Researcher: The site on this Hyphomicrobiales ATPase mixes exposed hydrophobic side chains with acidic ones. How does a binder cover the former while accommodating the charges? We start from a 91-residue minibinder.

Target: MTDFTTTFTVSQSPEAAYAAIVNPRAWWSGEHTGIADRLGDVFTYRYRDIHYSRQQVIELVPNRRVAWRVTEGTLNFVADRNEWAGTTITFDIEPGEGGTRVVFTHVGLAPQVECYDTCSDAWTSLIQGSLKQFIETGRAELIELEAPAA

Starting binder: DENRELEREGTPPLRRALRRPGIDPRSPAWRVEHRFSFIRLDGNIFVFINVRARRRDARDTSSENEYWFIWAIMARTAEEARREIERQLGR

Modeller: We compare each mutant with the parent, the best design so far. Every structure and change in binding here is predicted, not measured.

Researcher: Does Tyr67Arg, in the binder's third strand, bind more tightly or more loosely than the start?

Modeller: More tightly, by prediction, so it becomes the parent. Tyrosine only grazes target Gln133. Arginine lies against it, takes over hydrogen bonding to it from binder Arg20, and forms a salt bridge with target Glu141. That charge pairing probably helps.

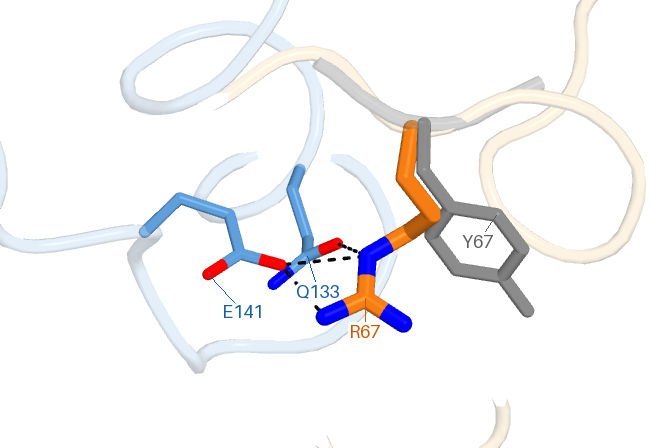
Tyr67Arg, with the old side chain gray, the new one orange, and target Gln133 and Glu141 blue. Each close-up shows one of several predicted models, with close polar atoms joined by dashes; only those that persist from model to model count as bonds in the text.

Researcher: How would Arg19Leu in the first helix fare together with Arg40Met in the first strand?

Modeller: It is predicted to fare worse, so the parent stays. Neither arginine makes much contact, yet binder Ile39 and Leu41 leave target Ile50, and binder Ala72 loses its backbone hydrogen bond to target Glu144. The effect looks indirect, and neither swap can be blamed alone.

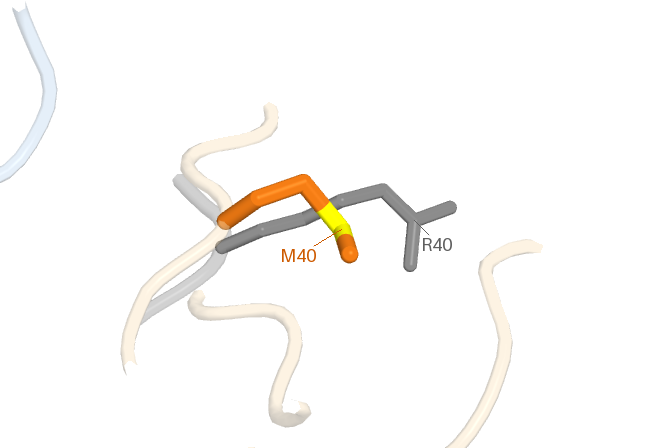
Arg40Met, with no target residue close enough to draw.

Researcher: Would you expect Ile73Leu, in the third strand, to bind less well?

Modeller: No, better binding is expected, and it is kept. Both isomers merely brush target Leu145 and Glu146, so the contacts do not explain the gain.

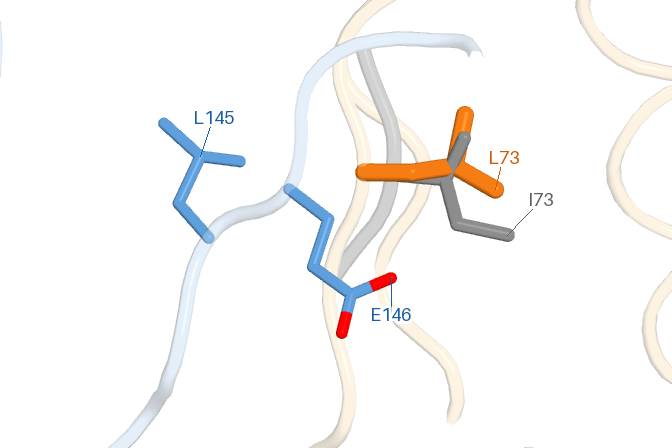
Ile73Leu beside target Leu145 and Glu146.

Researcher: True or false: Ser37Arg in the first strand, with Ile70Phe in the third, strengthens binding.

Modeller: True, predicted binding improves, and both carry forward. Where serine hardly reaches the target, arginine lies along its Asp117 and Thr118 and pairs with Asp121. Phenylalanine keeps isoleucine's contact with target Ala122 but trades Ser125 and Ile143 for Tyr47.

The binder also shifts: its Leu41 moves from target Asp49 to Phe77 and Val78, its Asp42 pairs with target Arg81, and its Arg20 loses a salt bridge to target Glu141. Charge pairing and aromatic packing may both contribute, but neither swap is tested alone.

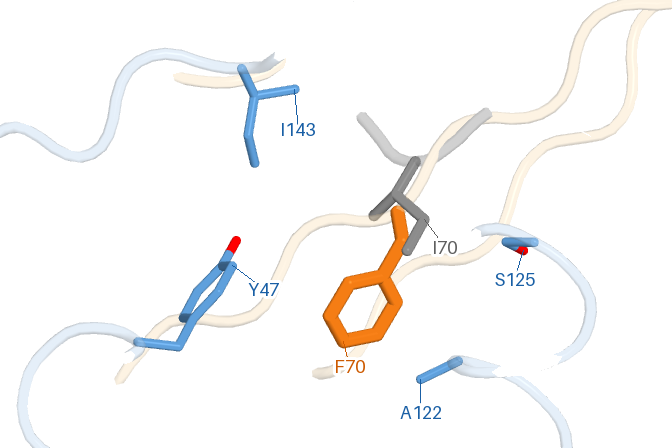
Ile70Phe among target Tyr47, Ala122, Ser125 and Ile143.

Researcher: Does Phe46Tyr, in the second strand, tighten or loosen binding?

Modeller: Neither; modelled binding is about the same, and the parent stays. Both rings rest against target Ile50, Asn76 and Phe77. The added hydroxyl hydrogen-bonds to the Asn76 backbone, perhaps only repaying the cost of leaving water.

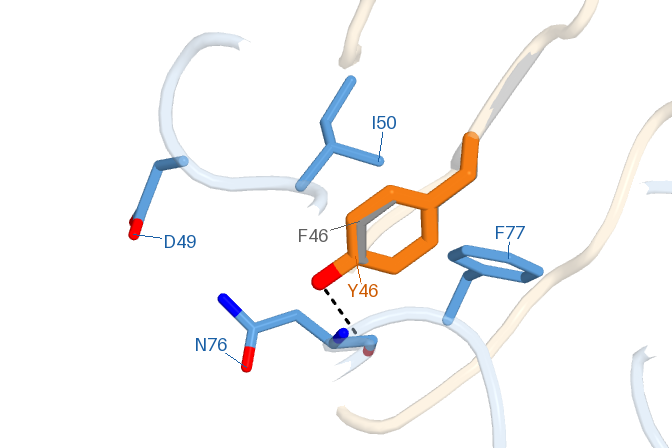
Phe46Tyr with target Asp49, Ile50, Asn76 and Phe77.

Researcher: Were the third strand to carry Trp68His, how would the mutant fare?

Modeller: On par with the parent in the prediction, so tryptophan stays. Histidine loses target Thr124 but still covers Ser125, Gln128 and Gly129, and packing is gained elsewhere, on target Phe77 and Ile143. A smaller ring seems sufficient against this helix.

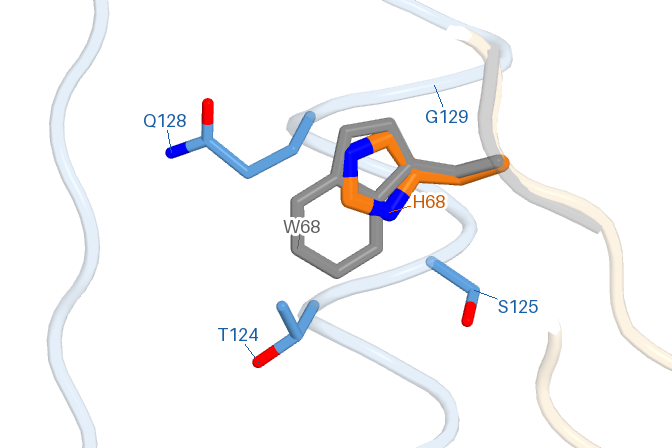
Trp68His against target Thr124, Ser125, Gln128 and Gly129.

Researcher: Should we anticipate weaker binding from Phe48Leu, in the second strand?

Modeller: Yes, weaker binding is predicted, and the swap is dropped. Phenylalanine spans target Ile50, Phe77 and Thr118, whereas leucine reaches only Thr118. Binder Ala72 also loses a backbone hydrogen bond to target Arg48. Leucine is hydrophobic too, so the ring's breadth probably matters.

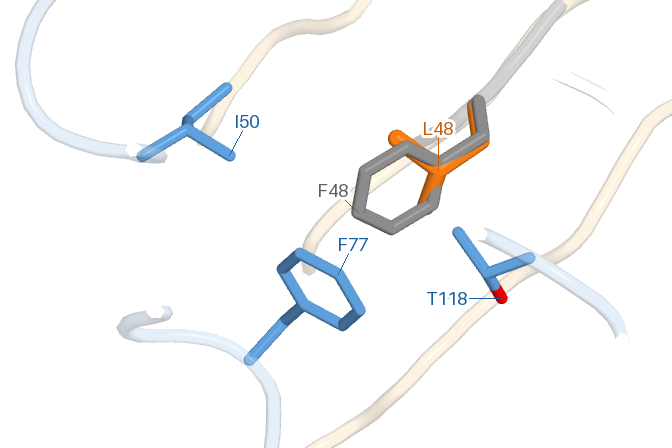
Phe48Leu with target Ile50, Phe77 and Thr118.

Researcher: True or false: Arg67Glu, in the third strand, strengthens binding.

Modeller: False; computed binding is far weaker, so arginine stays. The salt bridge to target Glu141 disappears, and glutamate only skims target Gln133. Nearby, binder Phe69 and Phe70 lose their packing against target Glu141 and Tyr47, respectively. Charge plausibly explains the series: facing an acid, arginine beats neutral tyrosine, while glutamate is repelled.

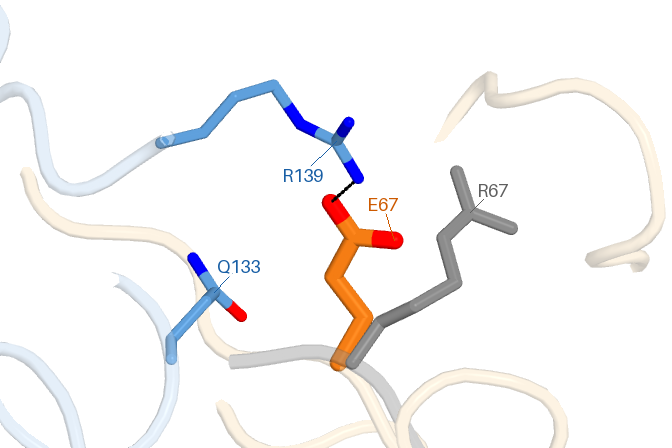
Arg67Glu near target Gln133 and Arg139, with the old binder laid onto the new pose.

Researcher: Is binding tighter or looser with Arg20His, in the first helix?

Modeller: It is predicted to be about the same, and the parent stands. In this parent, arginine only grazes target Glu141 and Leu142, and histidine just brushes Ile143, so there seems little to lose.

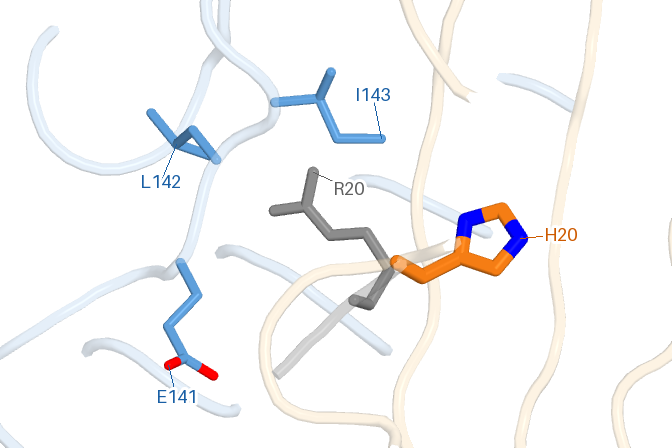
Arg20His near target Glu141, Leu142 and Ile143.

Researcher: How would the binder fare with Leu41Val in its first strand?

Modeller: Level with the parent, as modelled, so leucine remains. The shorter valine keeps target Phe77 but gives up Val78, suggesting that the latter contact is dispensable.

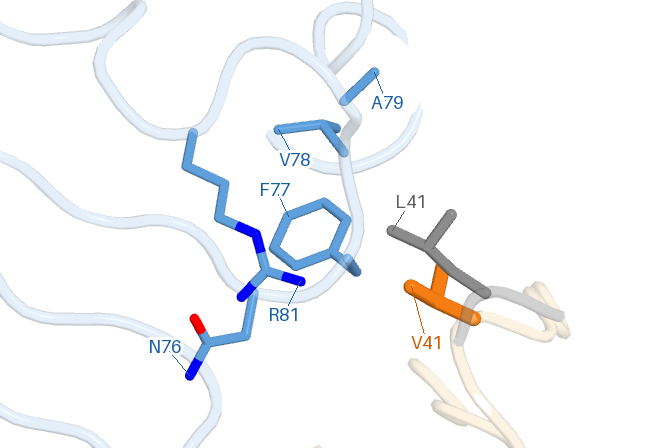
Leu41Val beside the target loop carrying Phe77 and Val78.

Researcher: Would you expect Pro21Arg, in the first helix, to weaken binding?

Modeller: No, stronger binding is expected, and this mutant becomes the parent. Neither residue holds a steady contact with the target. Elsewhere, binder Ile39 gains target Phe77, while binder Ala72 loses its hydrogen bond to target Arg48. Replacing proline might help the helix, or positive charge might suit the acidic surface, but the contacts leave the cause open.

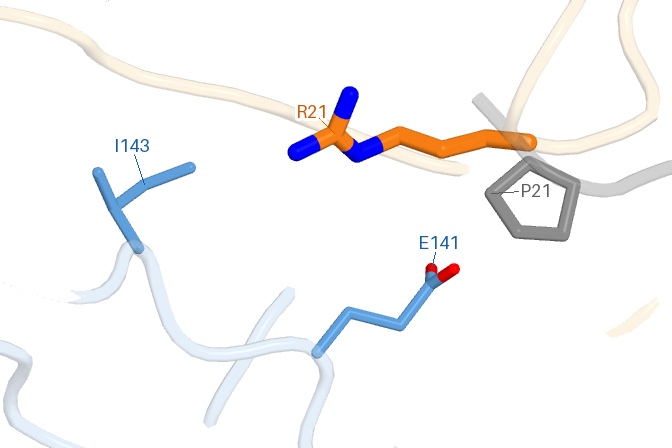
Pro21Arg with target Glu141 and Ile143.

Researcher: True or false: Phe46Tyr strengthens binding in this new parent.

Modeller: False; predicted binding is essentially unchanged, and phenylalanine stays. Tyrosine again keeps the ring's packing and bonds to the backbone of target Asn76. Even with a new salt bridge between binder Arg91 and target Glu146, no advantage appears.

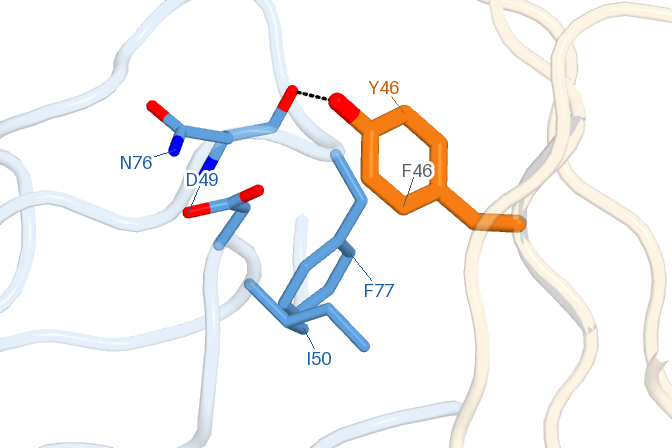
Phe46Tyr amid target Asp49, Ile50, Asn76 and Phe77.

Researcher: Does the Trp68Tyr mutant hold the target more tightly or more loosely?

Modeller: Neither, by prediction, so it is not kept. Tyrosine covers the same stretch of target helix as tryptophan, from Thr124 to Gly129. Together with histidine, this suggests that several flat rings can serve.

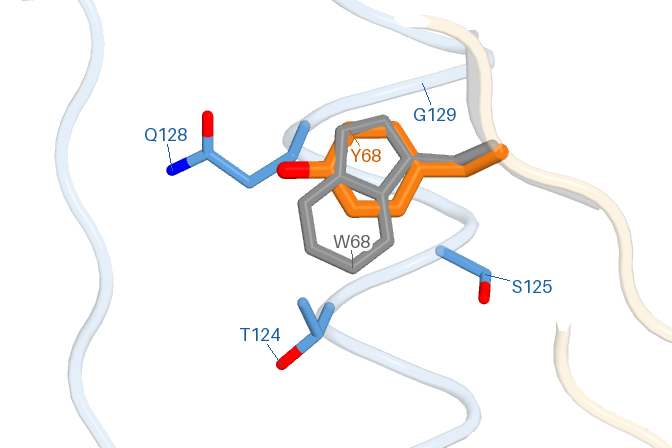
Trp68Tyr against target Thr124, Ser125, Gln128 and Gly129.

Researcher: Were the third strand to carry Ala72Lys, how would it compare?

Modeller: It is computed to be on par, so alanine stays. Both touch target Tyr47. Lysine loses the backbone hydrogen bond to that residue, but bonds to target Tyr45 and leans on Ile50. These changes may cancel.

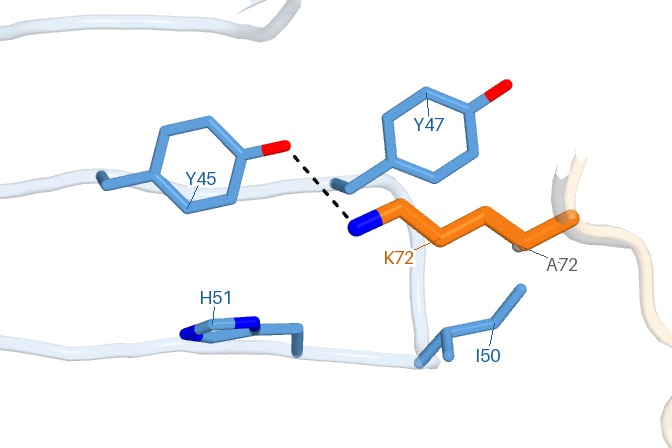
Ala72Lys among target Tyr45, Tyr47, Ile50 and His51.

Researcher: Should Thr61Glu in a loop, combined with Leu73Phe in the third strand, bind less well?

Modeller: No, comparable binding is expected, and neither is kept. Glutamate preserves the backbone hydrogen bond to target Lys132 but loses threonine's side-chain bond, and forms no salt bridge. Leucine only brushes target Ile50 in this parent, and phenylalanine does little more, grazing Arg48 too. Their separate effects are unknown.

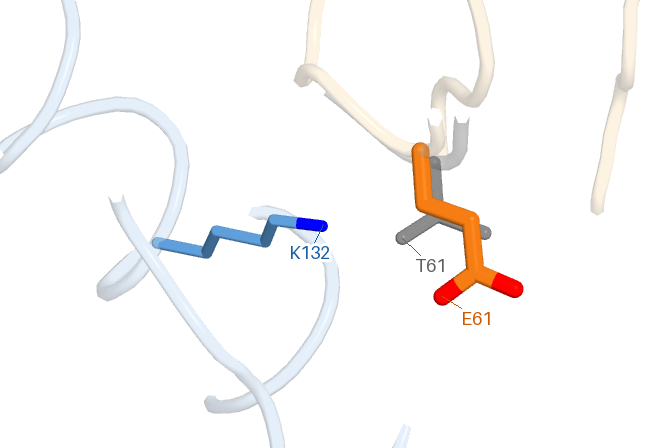
Thr61Glu beside target Lys132.

Researcher: True or false: Asp42Leu, in the loop after the first strand, strengthens binding.

Modeller: False; modelled binding hardly changes, and aspartate stays. Leucine gives up the salt bridge to target Arg81 and finds no lasting contact. That pair may be worth little because water competes for both charges.

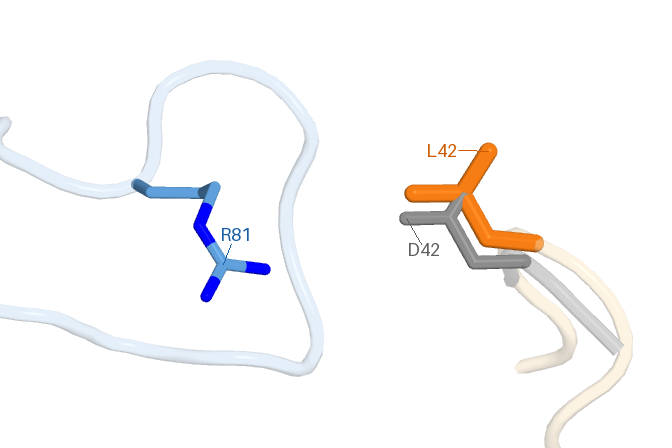
Asp42Leu near target Arg81.

Researcher: Which design ranks best overall?

Modeller: The one carrying Pro21Arg, Ser37Arg, Tyr67Arg, Ile70Phe and Ile73Leu. It is predicted to bind far better than the start, with a confidently modelled interface.

Its sequence: DENRELEREGTPPLRRALRRRGIDPRSPAWRVEHRFRFIRLDGNIFVFINVRARRRDARDTSSENERWFFWALMARTAEEARREIERQLGR

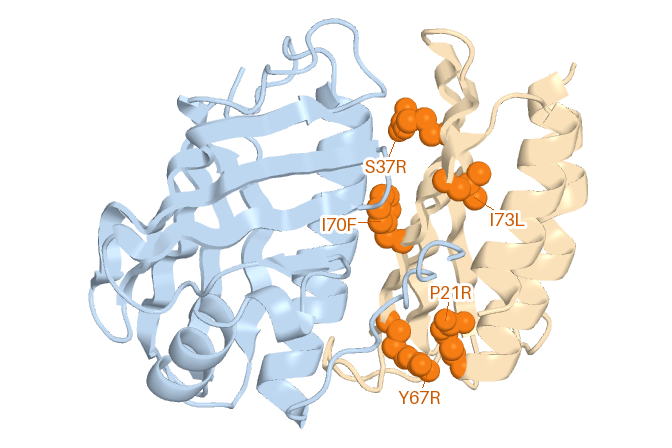
The final complex, with the target pale blue, the binder pale orange, and side chains that differ from the start as orange spheres.

Researcher: What does this target want from a binder?

Modeller: The predictions favor strands that present hydrophobic side chains, with arginines placed opposite the target's acids. Binder Arg67 pairs with target Glu141, and binder Arg35 and Arg37 with target Asp121. Binder Phe46 and Phe48 cover target Ile50 and Phe77, with tyrosine equally acceptable at 46. At binder position 68, tryptophan, tyrosine and histidine all suit the target helix. The binder's Arg37 and Phe70 are supported only as a pair, and its Arg21 and Leu73 are favored without a clear contact explanation.

The predictions argue most strongly against an acid at binder position 67, and also against shrinking its Phe48 to leucine or making its Arg19 and Arg40 hydrophobic together. They do not reward every polar contact, so they favor securing charge pairing at 67 and broad aromatic coverage at 48 first.